An aspartate sits in a loop just ahead of a short helix, amid a run of acidic residues, on a DNA polymerase ligase (LigD)-like protein from Pseudokineococcus. This protein, possibly represented here by a single domain, is the target of an antibody Fv. All complexes described are computer models, and every binding outcome is a prediction drawn from them.

Target sequence: MRPSFVLHDHRRPTHHLDLRLEEDGVLRSWALPRGLPGRAGDRRLAVAVPDHDLDHLAYEDDDKSVADTGWWEEHSRDERRLVLTLHGRGAPRRYALVRTSRDWLLLLTTQQP

Starting Fv: VH: QVQLVQSGAEVKKPGSSVKVSCKASGGTLSNLFFSWVRQAPGQGLEWMGWIIPMSGTANYAQKFQGRVIITADESSNTAYMELNSLKSEDTAVYYCAKLGQVKGPDGKRYSTLALAIWGQGTMVTVSS VL: DIVLTQTPLSLPVSLGDQASISCRSSQSLLSILGNNYLHWYLQKPGQSPKLLIYKASNRLSGVPDRFSGSGSGTDFTLKISRVEAEDLGVYFCSQTIQFPPVTFGAGTKLELK

Structure prediction before any mutation:
Amino acid sequence: MRPSFVLHDHRRPTHHLDLRLEEDGVLRSWALPRGLPGRAGDRRLAVAVPDHDLDHLAYEDDDKSVADTGWWEEHSRDERRLVLTLHGRGAPRRYALVRTSRDWLLLLTTQQP
Amino acid sequence: QVQLVQSGAEVKKPGSSVKVSCKASGGTLSNLFFSWVRQAPGQGLEWMGWIIPMSGTANYAQKFQGRVIITADESSNTAYMELNSLKSEDTAVYYCAKLGQVKGPDGKRYSTLALAIWGQGTMVTVSS
Amino acid sequence: DIVLTQTPLSLPVSLGDQASISCRSSQSLLSILGNNYLHWYLQKPGQSPKLLIYKASNRLSGVPDRFSGSGSGTDFTLKISRVEAEDLGVYFCSQTIQFPPVTFGAGTKLELK
């Protein structure tokens, strides 16, 4: 099964990205105020936000557009860490989404597919 | 208003391939899911697969895995479905279809997550 | 795969009758956010399918108000309050809570007695 993801380019309240992963009939969602990590070792804040309904997979408005979309795959998960690959417009990229005491961090893994 | 116009009817021999085109006009292919659905004579609707045109990612129903290739060309605003190793049971009308959007009272666009815009269909007949 | 079972498969009517078509799903179509991803289509002879109702109960713009959808979870109904000649054809239900694949019911043929 290839669950969908969408990466929204969201202009309000300030310009940021939103990452949404389809799981269990909803979109698990994080705001990314500093966008995606560009290289191994980069850590980017990921703020968990309420789940969104599936109708947001192609959602756009004046302040929000689809920056990337495709499917994602899980490699491992525990209560504090999710390792996944996003299969979007470009080459697949593998990330770790790591929970902190307050929020999450999004990291680009050293080994890439 | 988006319209989907498909290529014309085809008659094919068993073992051959067919490639059906679907051109969008009045809008773009670039929705999340652009689907192909077929209907054998007198039968119901059968989803074959979809493509996400932005990423080129295609997903197929298990029944068609290995025989179907779905592609999109954003520059020509056209999607394609190629079905290989044709058999007589592949005789059907093949439809392309795209998700709909509705505009709410707040001015925002919402996906129906349903296939609202359909091509006219392409009859593919497989006979010896 | 989610199986959709429509009843009846054939529904003979007179013009002006009320008609009711059932769709039962093998699994719940209700998202954890409360939306039912069940849709209704009409296919008239020689034509492509047309979307009538999305997310169980929402009429698409231009669909007459004599059409109504209801139900939740696994049981859904499409009703036509007064059948007109233009309503004749085959009605399909479809689900988009779980894909691939998108699945369809076998269809209900609404036809004159």

Numbering is sequential along each chain. Binder residues carry the prefix VH or VL, and unprefixed residues belong to the target. Initially, VL CDR-L1 meets the aspartate, D53, while VH CDR-H3 follows the helix from L54 to A58 and the loop beyond. VH CDR-H2 covers the region around T69 and R89. Each variant is built on, and compared with, the best design so far, called the template.

## VH M54F

With VH M54F in CDR-H2, predicted binding is essentially unchanged. Methionine lies against V66, D68, T69 and R89. Phenylalanine trades V66 for A67, and its backbone forms a hydrogen bond to R89. Either hydrophobic side chain seems acceptable in this setting, and the template keeps methionine.

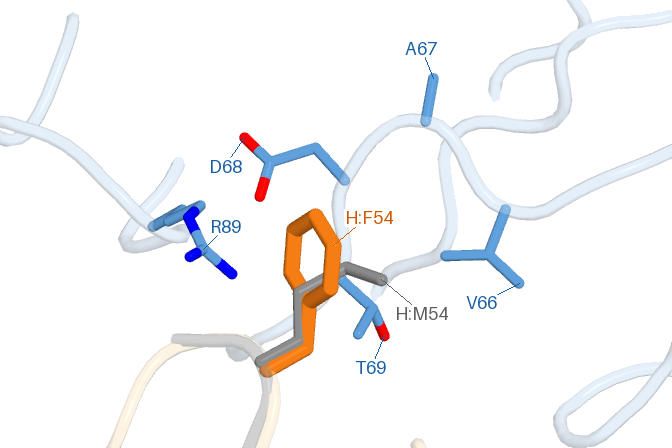
VH M54F near target V66, A67, D68, T69 and R89, with the old side chain gray, the new one orange and target residues blue. These views use one predicted model apiece and draw its polar contacts as dashes; some don't hold up in repeat predictions, and the text doesn't count them.

## VH A58S/Q101K

The pair VH A58S/Q101K, in CDR-H2 and CDR-H3 respectively, is superior by the score and gives a new template. VH S58 preserves the backbone hydrogen bond that alanine makes to R2. VH Q101 bonds to the backbone of A58, whereas the lysine reaches that of E60. A positive charge plausibly suits this acidic loop, but the two swaps' contributions cannot be separated.

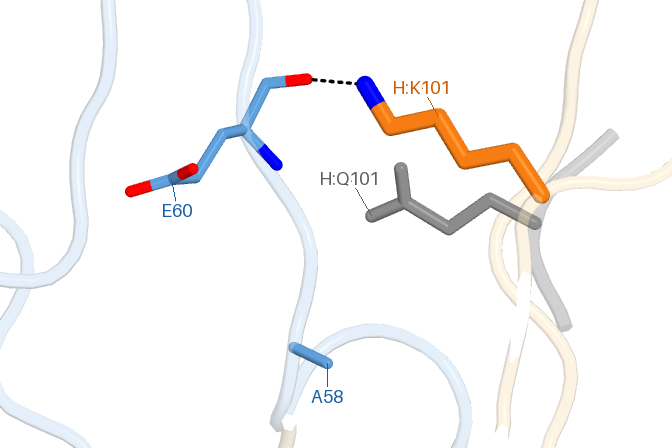
VH Q101K beside target A58 and E60.

## VL L33Q

VL L33Q, in CDR-L1, is expected to enhance affinity greatly and is carried forward. Leucine rests against V26, D51, H52 and D53. Glutamine retains the last two and adds hydrogen bonds with D53, involving the backbone on each side. An amide probably matches this polar loop better than a hydrocarbon does.

The heavy chain also resettles. VH S111 gains a main-chain hydrogen bond with E60, VH Y110 meets Y59, and VH L32 moves from L57 to V66, while VH S58 releases R2 and VH L113 leaves L54.

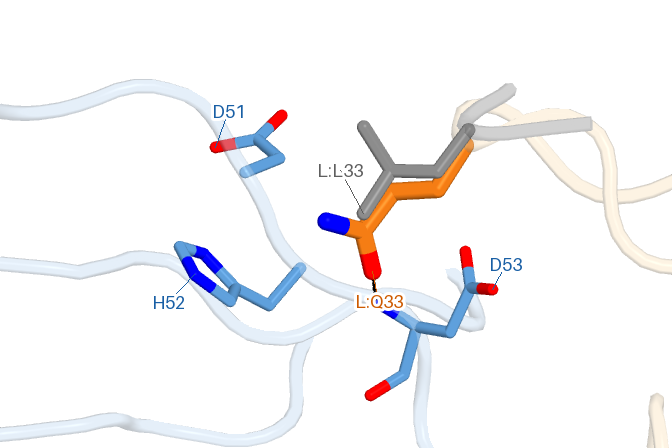
VL L33Q with target D51, H52 and D53, the old binder superimposed on the new pose.

## VH L32P/S58I

Predicted binding is sharply reduced by VH L32P/S58I, in CDR-H1 and CDR-H2. In the template, VH L32 touches A58 and V66, and VH S58 has no stable partner. The variant cannot be placed reliably on the target, so its contacts are unknown. Proline may distort CDR-H1 and remove useful packing, though isoleucine could also be responsible.

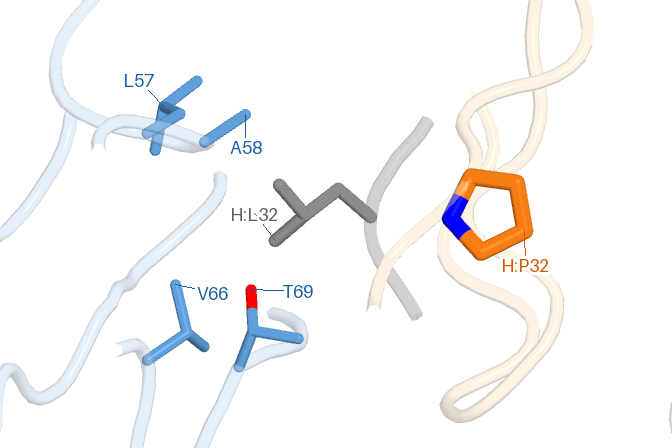
VH L32P with target L57, A58, V66 and T69.

## VH F33I/L113R

VH F33I/L113R, spanning CDR-H1 and CDR-H3, is far inferior by the score. Both original residues face the helix: VH F33 covers L57, and VH L113 lies against D55 and A58, bonding to D55 through its backbone. Modelling again yields no dependable arrangement. Shrinking one hydrophobic side chain and charging the other may undermine the fit to the helix, but neither swap is tested alone.

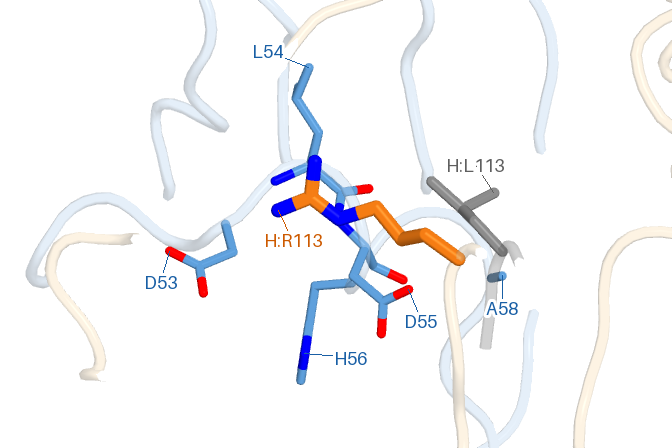
VH L113R near target D53, L54, D55, H56 and A58, the variant superimposed on the earlier design's pose.

## VH M54F on the current template

This time, VH M54F is expected to reduce affinity substantially. Phenylalanine again loses V66 and gains the backbone bond to R89, but now without reaching A67. Elsewhere, the VH S111 bond to E60, the VH T112 bond to D55 and VH L32's contact with V66 disappear, despite new salt bridges from VH E74 to R89 and VL K55 to D55. The rigid ring may be harder to accommodate in the resettled interface, so a swap tolerated on one template need not be tolerated on another.

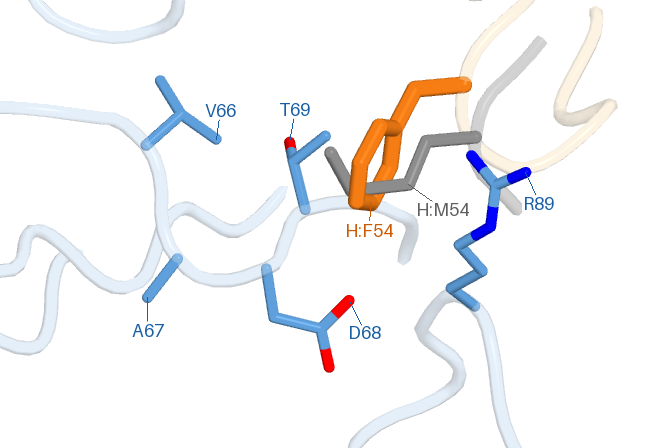
VH M54F among target V66, A67, D68, T69 and R89.

## VL P100F

In CDR-L3, VL P100F leaves predicted binding much reduced. Proline and phenylalanine both touch M1, so the larger ring finds no new partner, and VH K108 now approaches the like-charged R12. These contacts explain little of the drop. Proline may help hold the loop in shape.

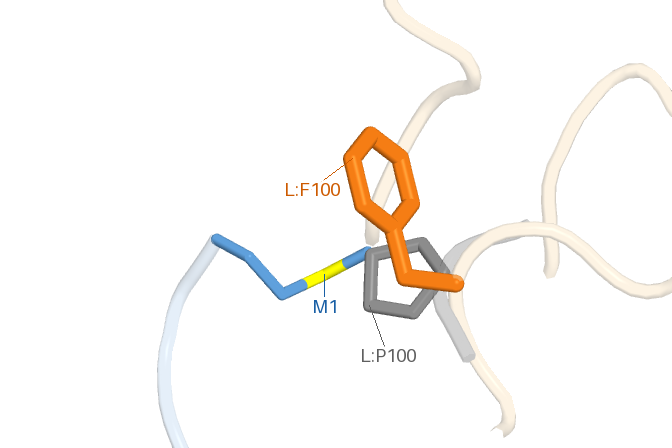
VL P100F next to target M1.

## VH Y110E

The CDR-H3 swap VH Y110E is markedly inferior by the score. Glutamate still touches Y59, but it replaces an aromatic surface with a negative charge near E60 and D61, where repulsion is likely. VH K101 gains a salt bridge to E60, yet VH T112 loses its bond to D55 and VH L113 leaves A58.

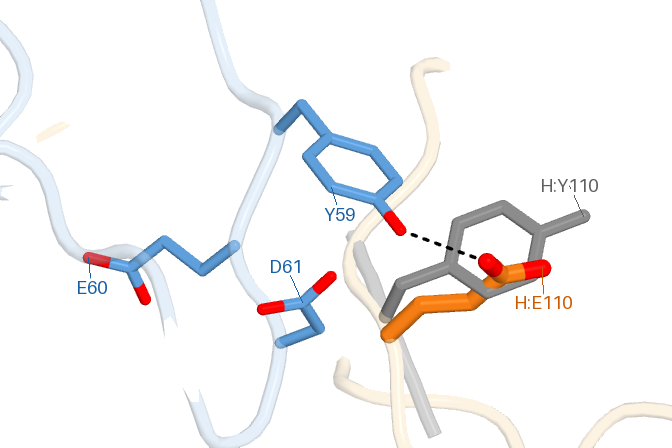
VH Y110E with target Y59, E60 and D61.

## VL Q33R

A large reduction in affinity is expected for VL Q33R in CDR-L1. Arginine stays against D53 and bonds to the backbone of D51, but gives up glutamine's hydrogen bonds with D53 and its contact with H52. The bonds from VH S55 to T69 and VH S111 to E60 also go. Since both leucine and arginine fare worse than glutamine, this position appears to reward hydrogen-bond geometry more than greasiness or opposite charge.

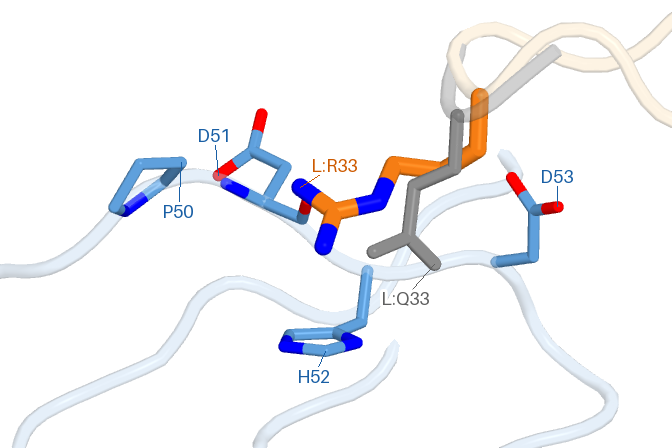
VL Q33R alongside target P50, D51, H52 and D53.

## VH Y110V

Predicted binding is reduced with VH Y110V in CDR-H3, though less severely than with glutamate. Valine keeps the contact with Y59, while the VH S55 bond to T69 and VH L113's contact with A58 are lost. The two swaps together suggest that tyrosine's broad ring is useful here and that negative charge carries an added cost.

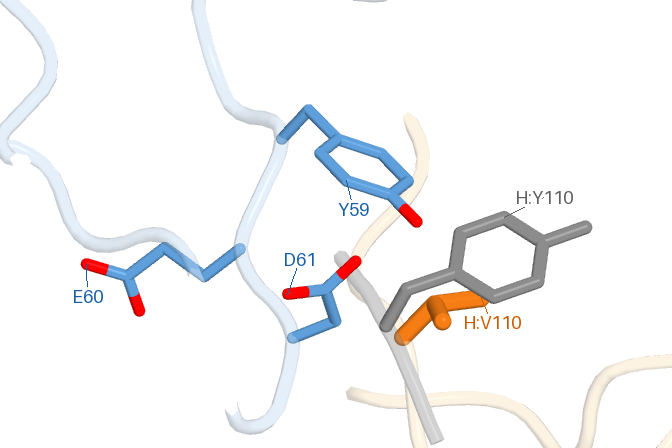
VH Y110V with target Y59, E60 and D61.

## VH S111W

VH S111W, also in CDR-H3, proves far inferior by the score. Tryptophan settles against A58 and Y59, but the main-chain bond with E60 is gone. VH T112 and VH L113 lose their bonds to D55, which instead pairs with VL Y37 and VL K55. The bulky indole probably keeps CDR-H3 from lying as close to the target as serine allows.

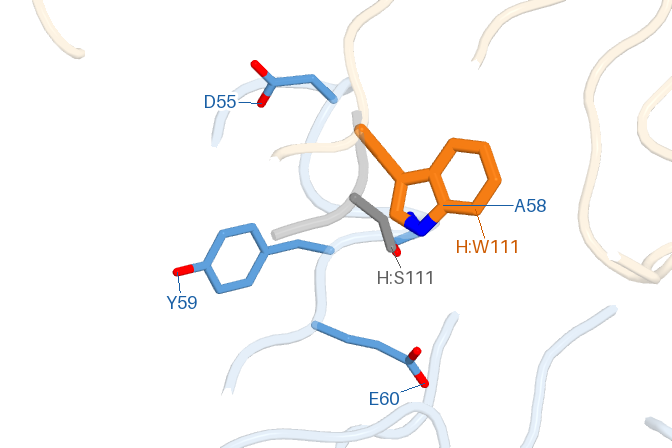
VH S111W near target D55, A58, Y59 and E60.

## VL S31G

Predicted binding is improved by VL S31G in CDR-L1, and this variant becomes the template. Serine hydrogen-bonds to D53, whereas glycine only grazes it. VL N35 also loses its bond to D53, but the backbone of VL I32 gains one, and VL K55 forms a salt bridge with D55. That bridge occurs in several poorer variants too, so it is an unlikely explanation by itself. Glycine may give the loop room or flexibility to present its backbone to D53.

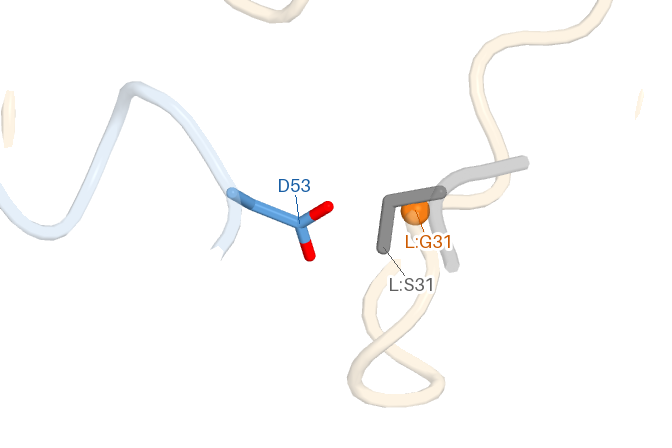
VL S31G beside target D53.

## VH R109Y/VL G31S

Combining VH R109Y in CDR-H3 with VL G31S in CDR-L1 is expected to reduce affinity greatly. Arginine only skirts E60, D61 and D62, and tyrosine is similarly loose against Y59 and E60. The restored serine bonds to D53 again, while VH S111 loses its bonds to the backbone of A58 and E60. The variant both undoes a favorable swap and removes a positive charge near an acidic loop, and each may contribute.

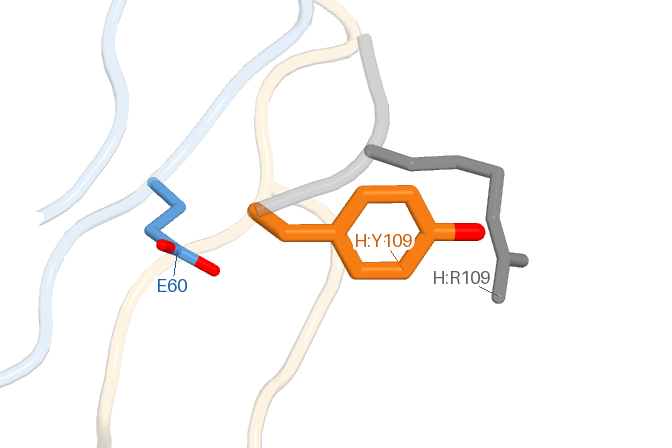
VH R109Y near target E60.

## VH L99Y

At the base of CDR-H3, VH L99Y leaves predicted binding about level. Tyrosine makes fuller contact with A58 than leucine does, but VH M54 loses V66. The changes may offset each other, and the template retains leucine.

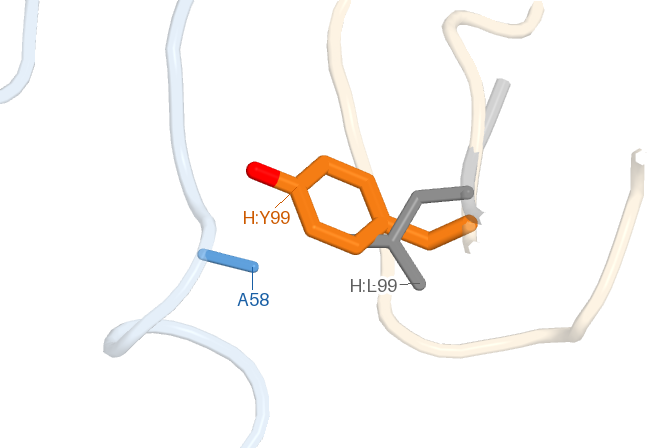
VH L99Y next to target A58.

## VL I32V

The score scarcely distinguishes VL I32V, in CDR-L1, from the template. Valine keeps isoleucine's contacts with V26, D51 and H52 and its backbone bond to D53. The extra carbon therefore seems dispensable, although the swap is not adopted.

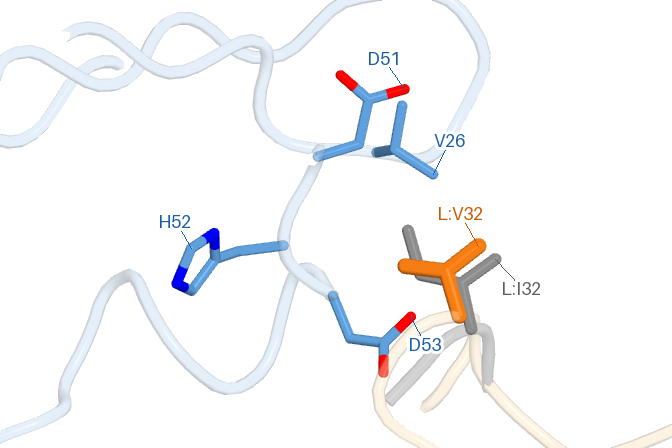
VL I32V with target V26, D51, H52 and D53.

## VL Y37N

VL Y37N, in CDR-L1, is inferior by the score. Tyrosine hydrogen-bonds to D53 and lies against both D53 and D55, whereas asparagine only brushes D55. VL Q33 also loses its packing against D53, and VH L113 leaves A58. Asparagine can donate a hydrogen bond but is probably too short to do so here.

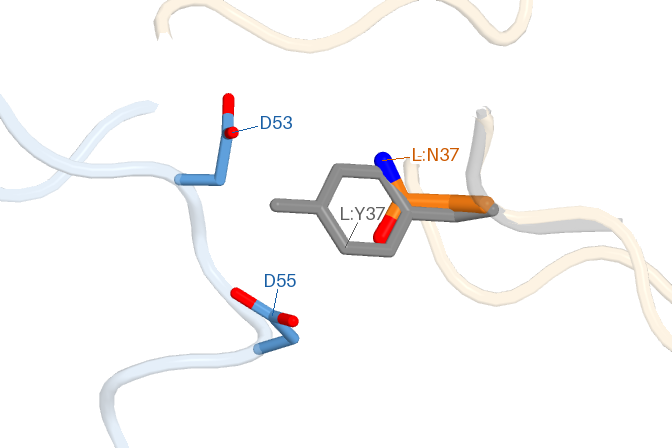
VL Y37N near target D53 and D55.

## What the target asks of a binder

The best design carries VH A58S/Q101K and VL S31G/L33Q. Its predicted binding is greatly improved over the start, and its interface is modelled with confidence.

Final Fv: VH: QVQLVQSGAEVKKPGSSVKVSCKASGGTLSNLFFSWVRQAPGQGLEWMGWIIPMSGTSNYAQKFQGRVIITADESSNTAYMELNSLKSEDTAVYYCAKLGKVKGPDGKRYSTLALAIWGQGTMVTVSS VL: DIVLTQTPLSLPVSLGDQASISCRSSQSLLGIQGNNYLHWYLQKPGQSPKLLIYKASNRLSGVPDRFSGSGSGTDFTLKISRVEAEDLGVYFCSQTIQFPPVTFGAGTKLELK

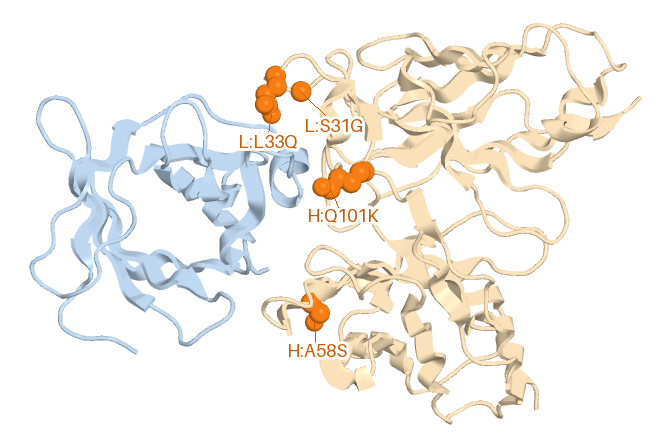
The final complex, with the target pale blue, the binder pale orange and side chains that differ from the start as orange spheres.

The predictions favor a CDR-L1 fitted closely around D53: glycine at VL 31, isoleucine or valine at VL 32, glutamine at VL 33 and the reach of tyrosine at VL 37. Along the helix, the model retains hydrophobic VH L32, VH F33, VH L113 and VL F99, with VH T112 and VL K55 engaging D55, although none of these is tested alone.

At the following loop, the preference is for a small serine at VH 111, bonding to the target backbone, and an aromatic VH Y110 against Y59. Nearby positive charge appears compatible, as with VH K108 at D63. Methionine at VH 54 is the safer cover for the patch around T69, and proline is preferred at VL 100.

The predictions argue against an acid at VH 110, large rings at VH 111 or VL 100, a shortened side chain at VL 37, and arginine at VL 33, however acidic its surroundings.